Designing a minibinder for a Xanthomonadales CHC2 zinc finger protein

The target is a zinc finger CHC2-type domain-containing protein from Xanthomonadales.

Target sequence: MKASLPMNTRQAVASMRGLYGKPRRLPEHWRDRLPDPDAYYRARIPSLGKAHGNGWAQGRCPFHDDGTASLSVNLAHGGWKCFAGCGGGDLVGFHVRVSGLPFTDAVRDLLGVRA

Starting binder: QSAYERLLDDIRGMARLMRNYLRKTRREAREKGTEEAARKYRQGRRRWREFRRESRRALAALA

Modelled complex:
């Protein structure tokens, strides 16, 4: 019989973490403050080749063991796609996935906002 | 440049890279002769067909 409530203690700790974790807000127009995709991707994907005239470059995907260079990124607008099926999205989506942070934290990390 | 033209440029850029990827996986399948390499190539072929279908639908929506 497990009538006891250790969940109340765990919920109390989680509430205290919420109180110590201040609400995280994004600045207005934060999309305009995102890093340049060229600099962002080349720093994180050393295998990226030369971009074509429309901004697309190919490199090894960091989300699976990729010996074939299945990742494409656009160095002008930040779109990306893995041809091996790992996914795709915009630059923020890439950063969410590579960092493991929740969305708002990932954006703050990209903007260089620190506590 | 119009939204249609920007999308077409993106499709063309990605198509070039997808074709390069298919060529590499086909070569690997030939050289290694393993079922795993052959499966990788077949999956790439399927994703290429899906990409073409999705690209045609996206362009048609902007026409």
């Amino acid at each position: 019989m497990k009538a006891s409530l250790p969940m109340n203690t765990r919920q109390a700790v989680a509430s205290m973490r919420g109180l110590y974790g201040k609400p995280r807000r994004l600045p207005e127009h934060w999309r305009d403050r995102l890093p340049d995709p060229d600099a962002y991707y080349r720093a994180r994907i050393p295998s990226l080749g030369k971009a074509h005239g429309n901004g697309w470059a190919q490199g090894r995907c960091p989300f699976h063991d990729d010996g074939t260079a299945s990742l494409s990124v656009n160095l002008a607008h930040g779109g990306w796609k893995c041809f091996a099926g790992c996914g795709g999205g915009d630059l923020v989506g890439f950063h969410v996935r590579v960092s493991g942070l929740p969305f708002t934290d990932a954006v703050r990390d990209l903007l260089g906002v620190r506590a | 440049q119009s939204a249609y033209e920007r999308l077409l440029d993106d499709i063309r850029g990605m198509a070039r890279l997808m074709r390069n990827y298919l060529r590499k996986t086909r070569r690997e399948a030939r050289e290694k002769g393993t079922e795993e390499a052959a499966r990788k190539y077949r999956q790439g072929r399927r994703r290429w067909r899906e990409f073409r279908r999705e690209s045609r639908r996206a362009l048609a929506a902007l026409a």

Every structure and binding outcome here comes from computation, and none has been measured.

1. Is Met14Gln, in the binder's first helix, predicted to strengthen or weaken binding? It is predicted to strengthen it. The methionine rests against Trp56, on a strand of the target, and the glutamine does the same. Glutamine has a similar reach but ends in a polar amide, which may suit a partly exposed spot, though the unchanged contact doesn't explain the gain. This design becomes the template, the best so far and the base for further mutations.

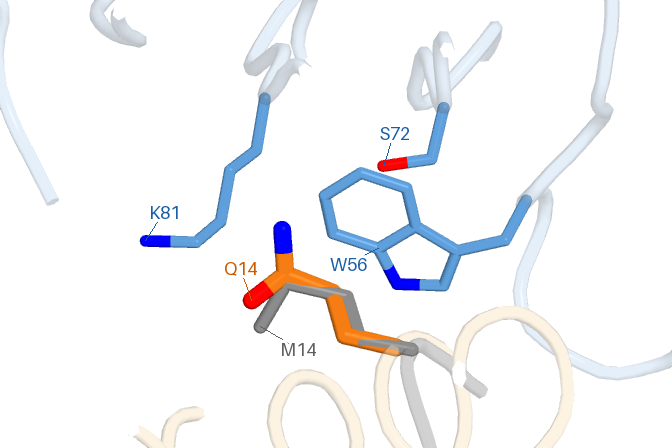
Met14Gln beside target residues Trp56, Ser72 and Lys81, with the old side chain in gray, the new one in orange and the target's residues in blue. Here and below, any dashes link polar atoms that lie close in one sampled model; a bond that most other predictions lack is treated as absent in the text.

2. What does Arg47Asn, in the second helix, do to binding? It weakens predicted binding. Arginine hydrogen-bonds to the backbone of the target's Ala84 and lies against Ala84 and Gly85. The shorter asparagine bonds to the backbone of neighboring Phe83 and gives up that packing. Elsewhere, the binder's Gln14 picks up the target's Lys81, while its Leu17 loses a backbone hydrogen bond to Gln58 and a contact with Ser72. In this template, the exchange apparently costs more than it returns.

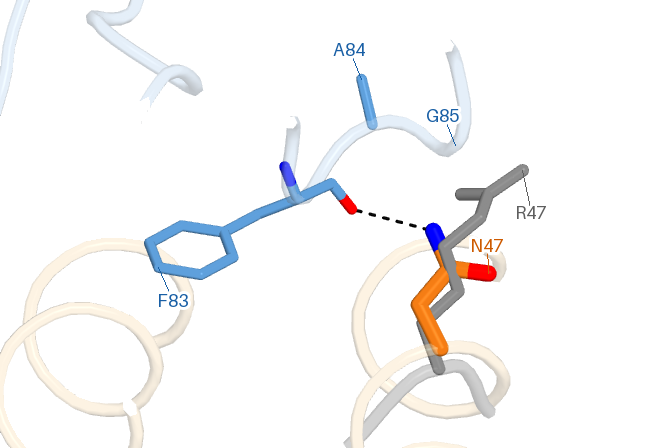
Arg47Asn next to the target's Phe83, Ala84 and Gly85.

3. Would ordering Leu17Asn give me a better binder than I have now? No, the prediction is a worse one. This first-helix leucine nestles among the target's Trp56, Ala57, Gln58, Ser72 and Phe83. Asparagine adds hydrogen bonds to His52 and Ser72 but lets go of Trp56 and Ala57. A patch flanked by aromatic rings seems to value a well-fitting hydrocarbon over extra polar bonds.

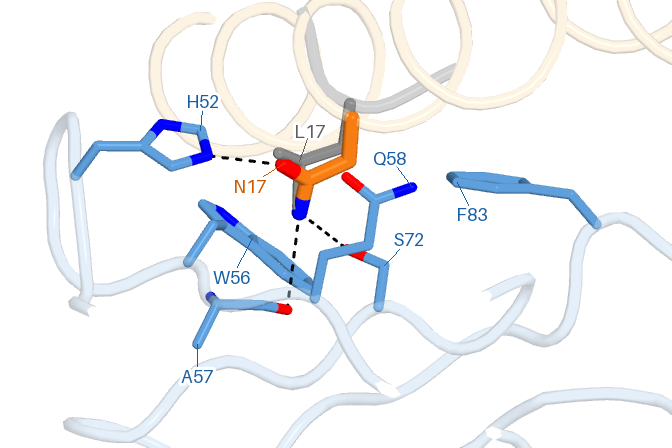
Leu17Asn among the target's His52, Trp56, Ala57, Gln58, Ser72 and Phe83.

4. Imagine a binder that differs from the template only by Asp10Tyr/Leu17Asn. How would its affinity compare? Its predicted affinity is far lower, and the model cannot place it reliably on the target. In the template, Asp10 on the first helix hydrogen-bonds to the target's Trp56 and His77. Leu17Asn alone did less harm, so trading that compact carboxylate for a bulky ring probably adds to the damage.

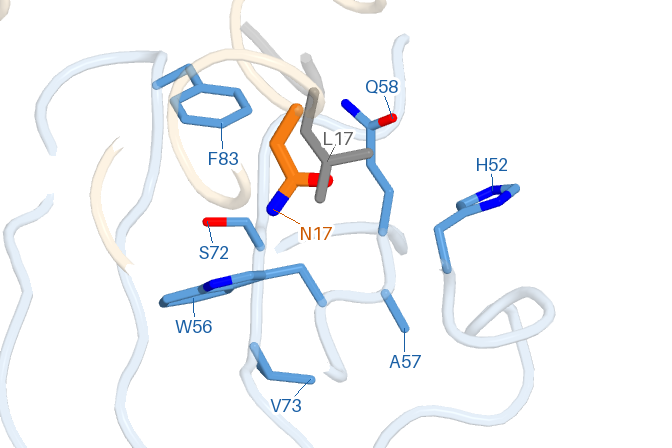
Leu17Asn from the double mutant, overlaid on the template's pose near the target's Trp56, Gln58, Ser72 and Phe83.

5. What is the expected binding outcome of Leu17Ile/Tyr21Arg? Probably greatly diminished binding, with no dependable docking arrangement. The binder's Tyr21, one turn along from Leu17, normally lies against the target's loop residues Thr68, Ser70 and Phe83. Arginine replaces its flat ring with a flexible, charged chain, while isoleucine moves the branch at position 17 closer to the backbone. Either could spoil the fit, and this design can't separate them.

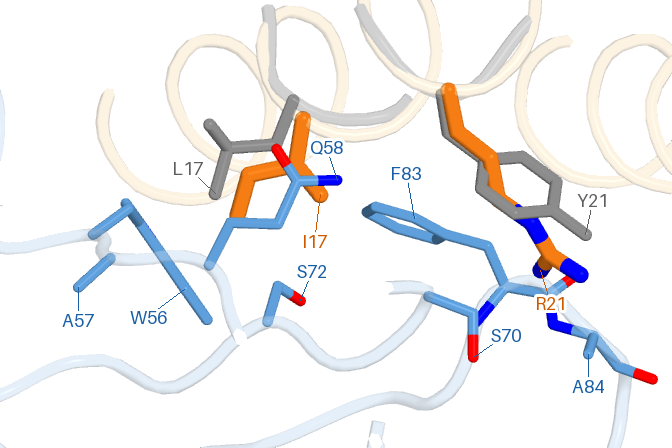
Leu17Ile/Tyr21Arg overlaid on the template's pose, with the target's Trp56, Gln58, Ser70 and Phe83.

6. Does Tyr21Ala weaken or strengthen the binder's association with the target? It weakens it sharply in the prediction, leaving the binder's position uncertain. Alanine suits a helix well, but its methyl group cannot span the target's Thr68, Ser70 and Phe83 as the ring does. That suggests the tyrosine side chain is an anchor.

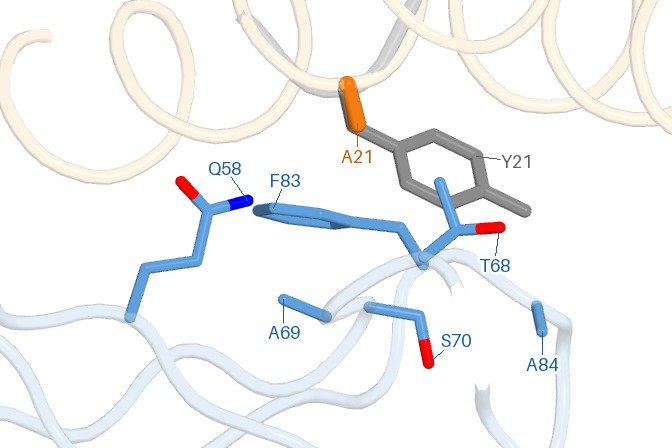
Tyr21Ala overlaid on the template's pose beside the target's Thr68, Ser70 and Phe83.

7. Is the Lys40His variant predicted to strengthen or weaken binding? It is predicted to weaken it greatly, and no trustworthy complex emerges. From the second helix, Lys40 reaches over to hydrogen-bond with the target's Thr68. Histidine is shorter, stiffer and mostly uncharged, so it may be unable to keep this link to the loop.

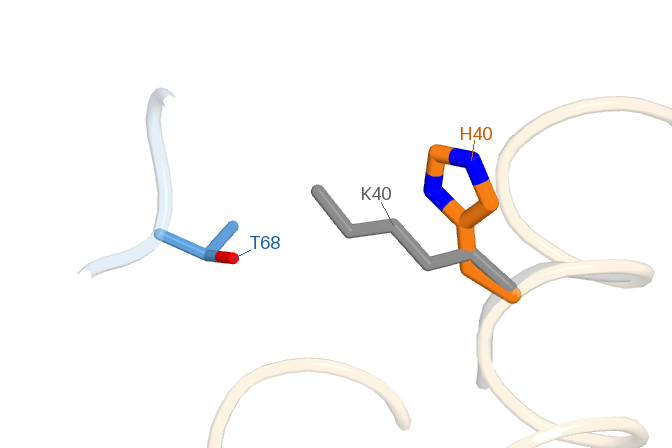
Lys40His and the target's Thr68.

8. What does Tyr21Asn do to binding? Predicted binding falls steeply, and the model finds no convincing way to dock the binder. Asparagine can form hydrogen bonds, as tyrosine can, but offers much less surface to the target's Thr68, Ser70 and Phe83. Polarity alone is apparently no substitute for the ring.

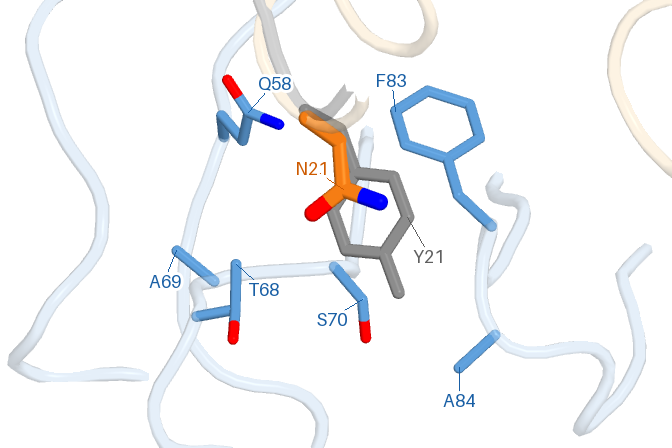
Tyr21Asn overlaid on the template's pose, facing the target's Thr68, Ser70 and Phe83.

9. Would ordering Leu17Thr/Met18Leu get me a better binder? No, it is expected to be worse. Threonine stays against the target's Trp56, Gln58 and Phe83 and hydrogen-bonds to Ser72, but loses Ala57. Next door on the first helix, leucine touches the target's Phe83 just as methionine did. The binder's Arg47 also loses its hold on Ala84 and Gly85. The result echoes the earlier polar swap at position 17, though either mutation could be responsible.

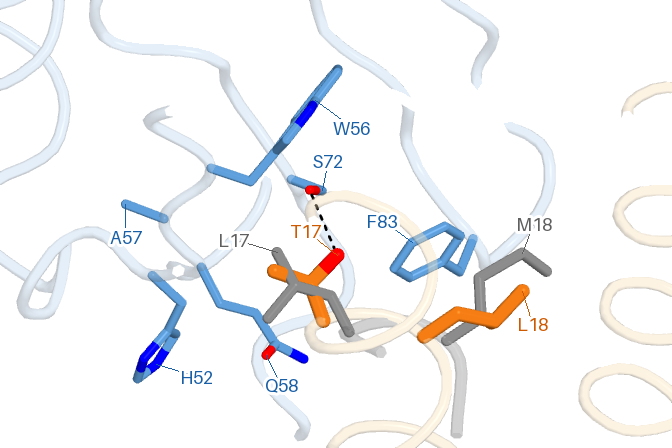
Leu17Thr/Met18Leu with the target's Trp56, Ala57, Gln58, Ser72 and Phe83.

10. Suppose the only change from the template is Thr25Ser. How would affinity compare? The computed affinity is lower. This first-helix threonine only grazes the target's Thr68, and serine, a methyl group smaller, makes no lasting contact. That methyl may help support the edge of the interface, but so faint a contact is a thin explanation.

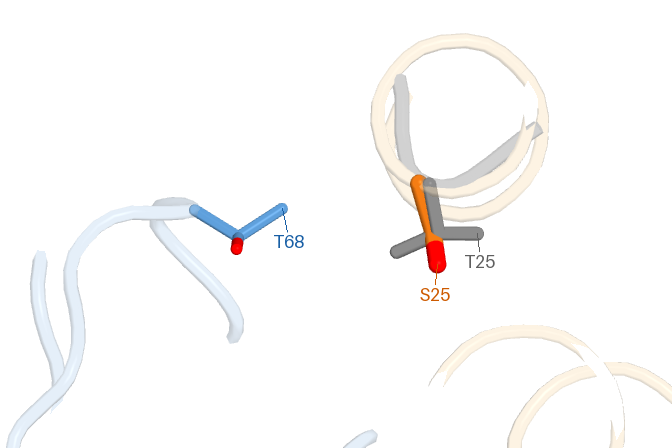
Thr25Ser near the target's Thr68.

11. What binding outcome should we expect from Met18Phe/Arg47Asn? Probably much improved binding. Phenylalanine takes over methionine's contact with the target's Phe83, putting ring against ring. Asn47 gives up arginine's packing but hydrogen-bonds to the backbone of both Phe83 and Ala84, and the binder's Leu17 slips off Ser72. This design differs from design 2 only by Met18Phe, so the phenylalanine is what turns a predicted loss into a gain, perhaps by seating the target's loop more firmly. Whether Asn47 helps alongside it is untested. Both mutations enter the template.

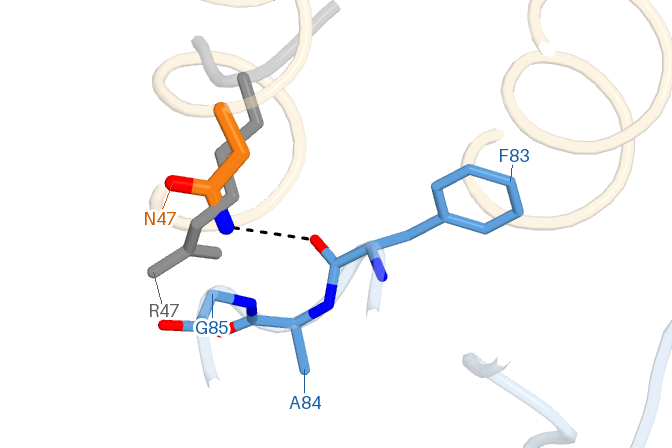
Arg47Asn from the double mutant, alongside the target's Phe83, Ala84 and Gly85.

12. Does Phe18Ile/Glu28Gln weaken or strengthen the association? The model has it weakening severely, with no reliable bound arrangement. Isoleucine removes the ring that meets the target's Phe83. Glutamine removes the charge from Glu28, a first-helix residue that touches and hydrogen-bonds to the target's Thr68. Losing the ring is a plausible cause given the previous design, but neither mutation is tested alone.

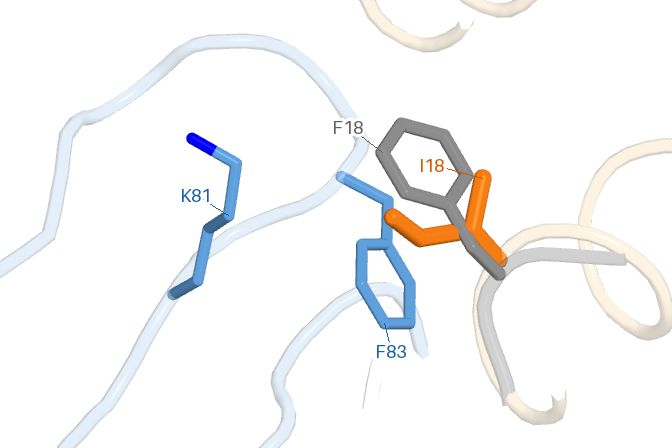
Phe18Ile from the double mutant, overlaid on the template's pose by the target's Lys81 and Phe83.

13. Is Tyr21Leu predicted to strengthen or weaken binding? It is predicted to weaken it drastically, and the binder's placement becomes unclear. Leucine is hydrophobic and fairly large, yet lacks tyrosine's length, flat face and hydroxyl. Together with the alanine and asparagine results, this suggests that the target's Thr68, Ser70 and Phe83 call for something close to tyrosine's shape.

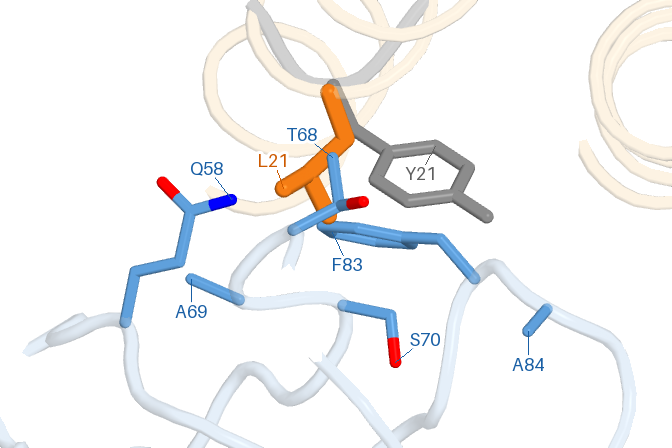
Tyr21Leu overlaid on the template's pose next to the target's Thr68, Ser70 and Phe83.

14. What does Asp10Tyr do to binding on its own? It greatly weakens predicted binding and leaves no credible docked structure. Aspartate's small, charged head is well suited to accepting hydrogen bonds from the target's Trp56 and His77. Tyrosine probably cannot reproduce that geometry and may crowd both rings, which also fits design 4.

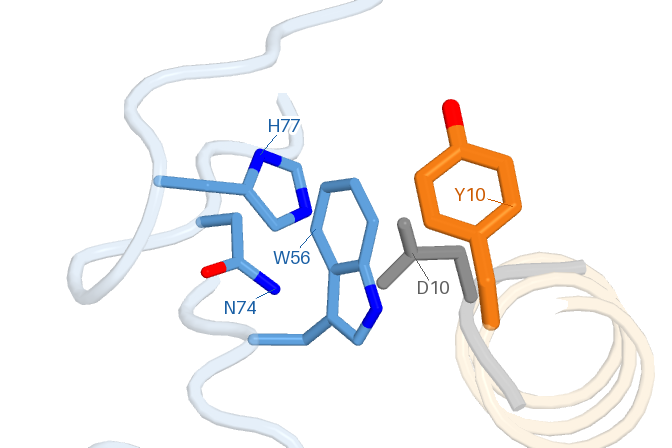
Asp10Tyr with the target's Trp56, Asn74 and His77.

15. Would ordering Gln43Asp give me a better binder? No, an equivalent one by prediction. Neither residue at this second-helix position keeps up a contact with the target, which is presumably why a shorter side chain and a new negative charge matter so little. The template keeps Gln43.

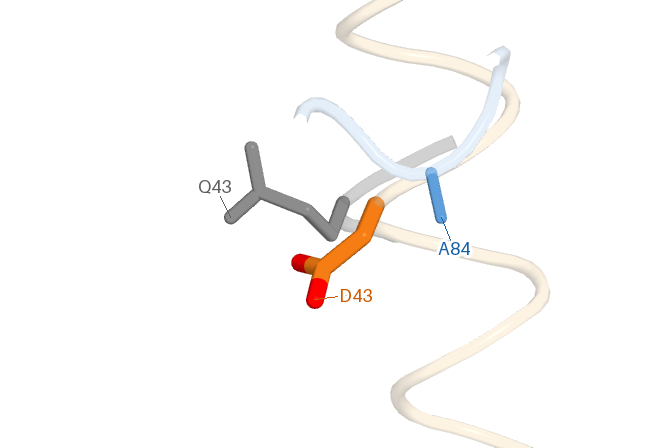
Gln43Asp and the target's Ala84.

16. Picture the template with only Gln14Met/Phe18Met changed. How would its affinity compare? The modelled affinity is much lower. The restored methionines still touch the target's Trp56 and Phe83, respectively, and the binder's Leu17 even regains Ser72, so the contacts alone don't account for the drop. This is the same sequence as the starting binder apart from Asn47, and it undoes two mutations that earlier comparisons favor. Touching the same partner evidently need not mean fitting it equally well.

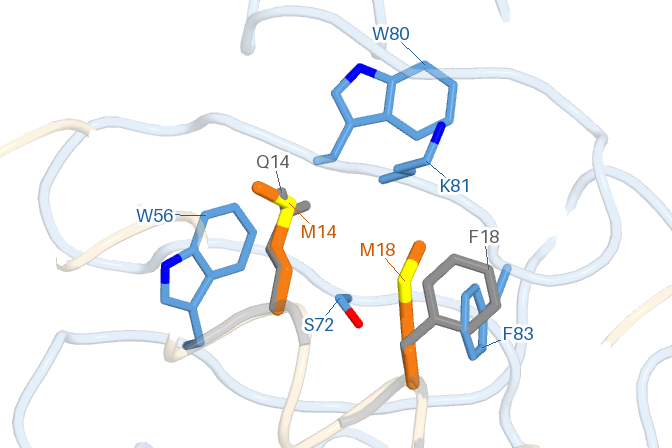
Gln14Met/Phe18Met among the target's Trp56, Ser72, Lys81 and Phe83.

17. What is the expected outcome of Leu17Phe? Probably far weaker binding. Phenylalanine meets the same target residues as leucine does in this template: His52, Trp56, Ala57, Gln58 and Phe83. No lost contact explains the result, but the larger, rigid ring may fit the space poorly. With the smaller polar replacements also faring worse, this site seems selective for size and shape as well as hydrophobicity.

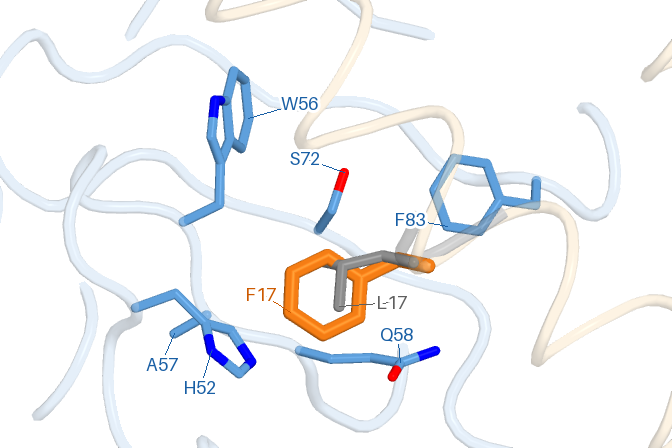
Leu17Phe surrounded by the target's His52, Trp56, Ala57, Gln58 and Phe83.

18. Does Phe51Tyr, in the second helix, weaken or strengthen the association? It strengthens it, according to the prediction. Both rings lie against Lys81, on a strand of the target, and the added hydroxyl may be more comfortable near lysine's charged tip. Elsewhere, the binder's Asp10 gains a backbone hydrogen bond with Trp56 and a hydrogen bond to Asn74, and its Gln14 now touches Phe83. The benefit may therefore come from a subtle resettling of the whole binder. The mutation is kept.

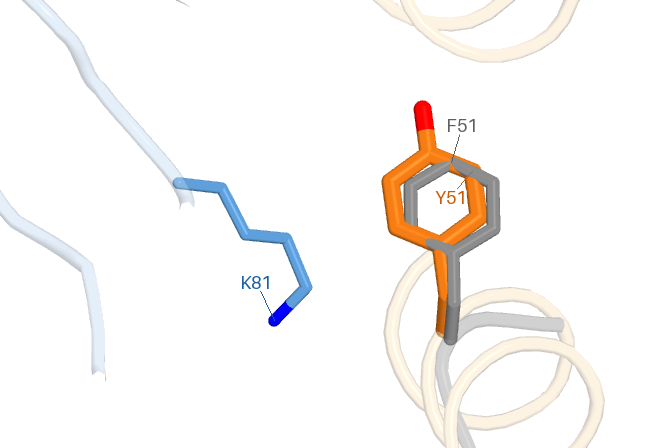
Phe51Tyr against the target's Lys81.

The best design overall is that last one, which carries Met14Gln/Met18Phe/Arg47Asn/Phe51Tyr. It is predicted to bind far better than the starting binder, and its interface is modelled with confidence.

Final binder: QSAYERLLDDIRGQARLFRNYLRKTRREAREKGTEEAARKYRQGRRNWREYRRESRRALAALA

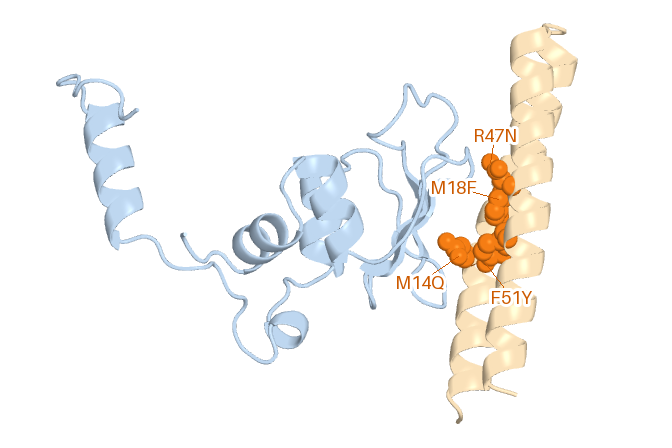
The whole final complex, with the target in pale blue, the binder in pale orange and the side chains that differ from the start as orange spheres.

So what does this target want? The predictions favor a first helix that covers the target's Trp56 and Phe83 with closely matched side chains. Binder position 10 favors a compact hydrogen-bond acceptor, aspartate, facing Trp56, Asn74 and His77. Position 14 favors glutamine, which in the final model lies against both Trp56 and Phe83 and hydrogen-bonds to Ser72. Position 17 favors leucine's medium-sized hydrocarbon, position 18 an aromatic ring against Phe83, and position 21 a tyrosine spanning Thr68, Ser70 and Phe83.

Around that core, the predictions favor the binder's long Lys40 reaching to the target's Thr68, threonine over serine at position 25, and Tyr51 against the target's Lys81. Asn47 bonds to the backbone of the target's Phe83 and Ala84, but is part of a predicted gain only when Phe18 accompanies it. Position 43 tolerates the one change tried.

The changes to avoid, by these predictions, are a bulky ring at position 10 or 17, a small polar residue at 17, histidine at 40, and removing the ring at 18 or 21.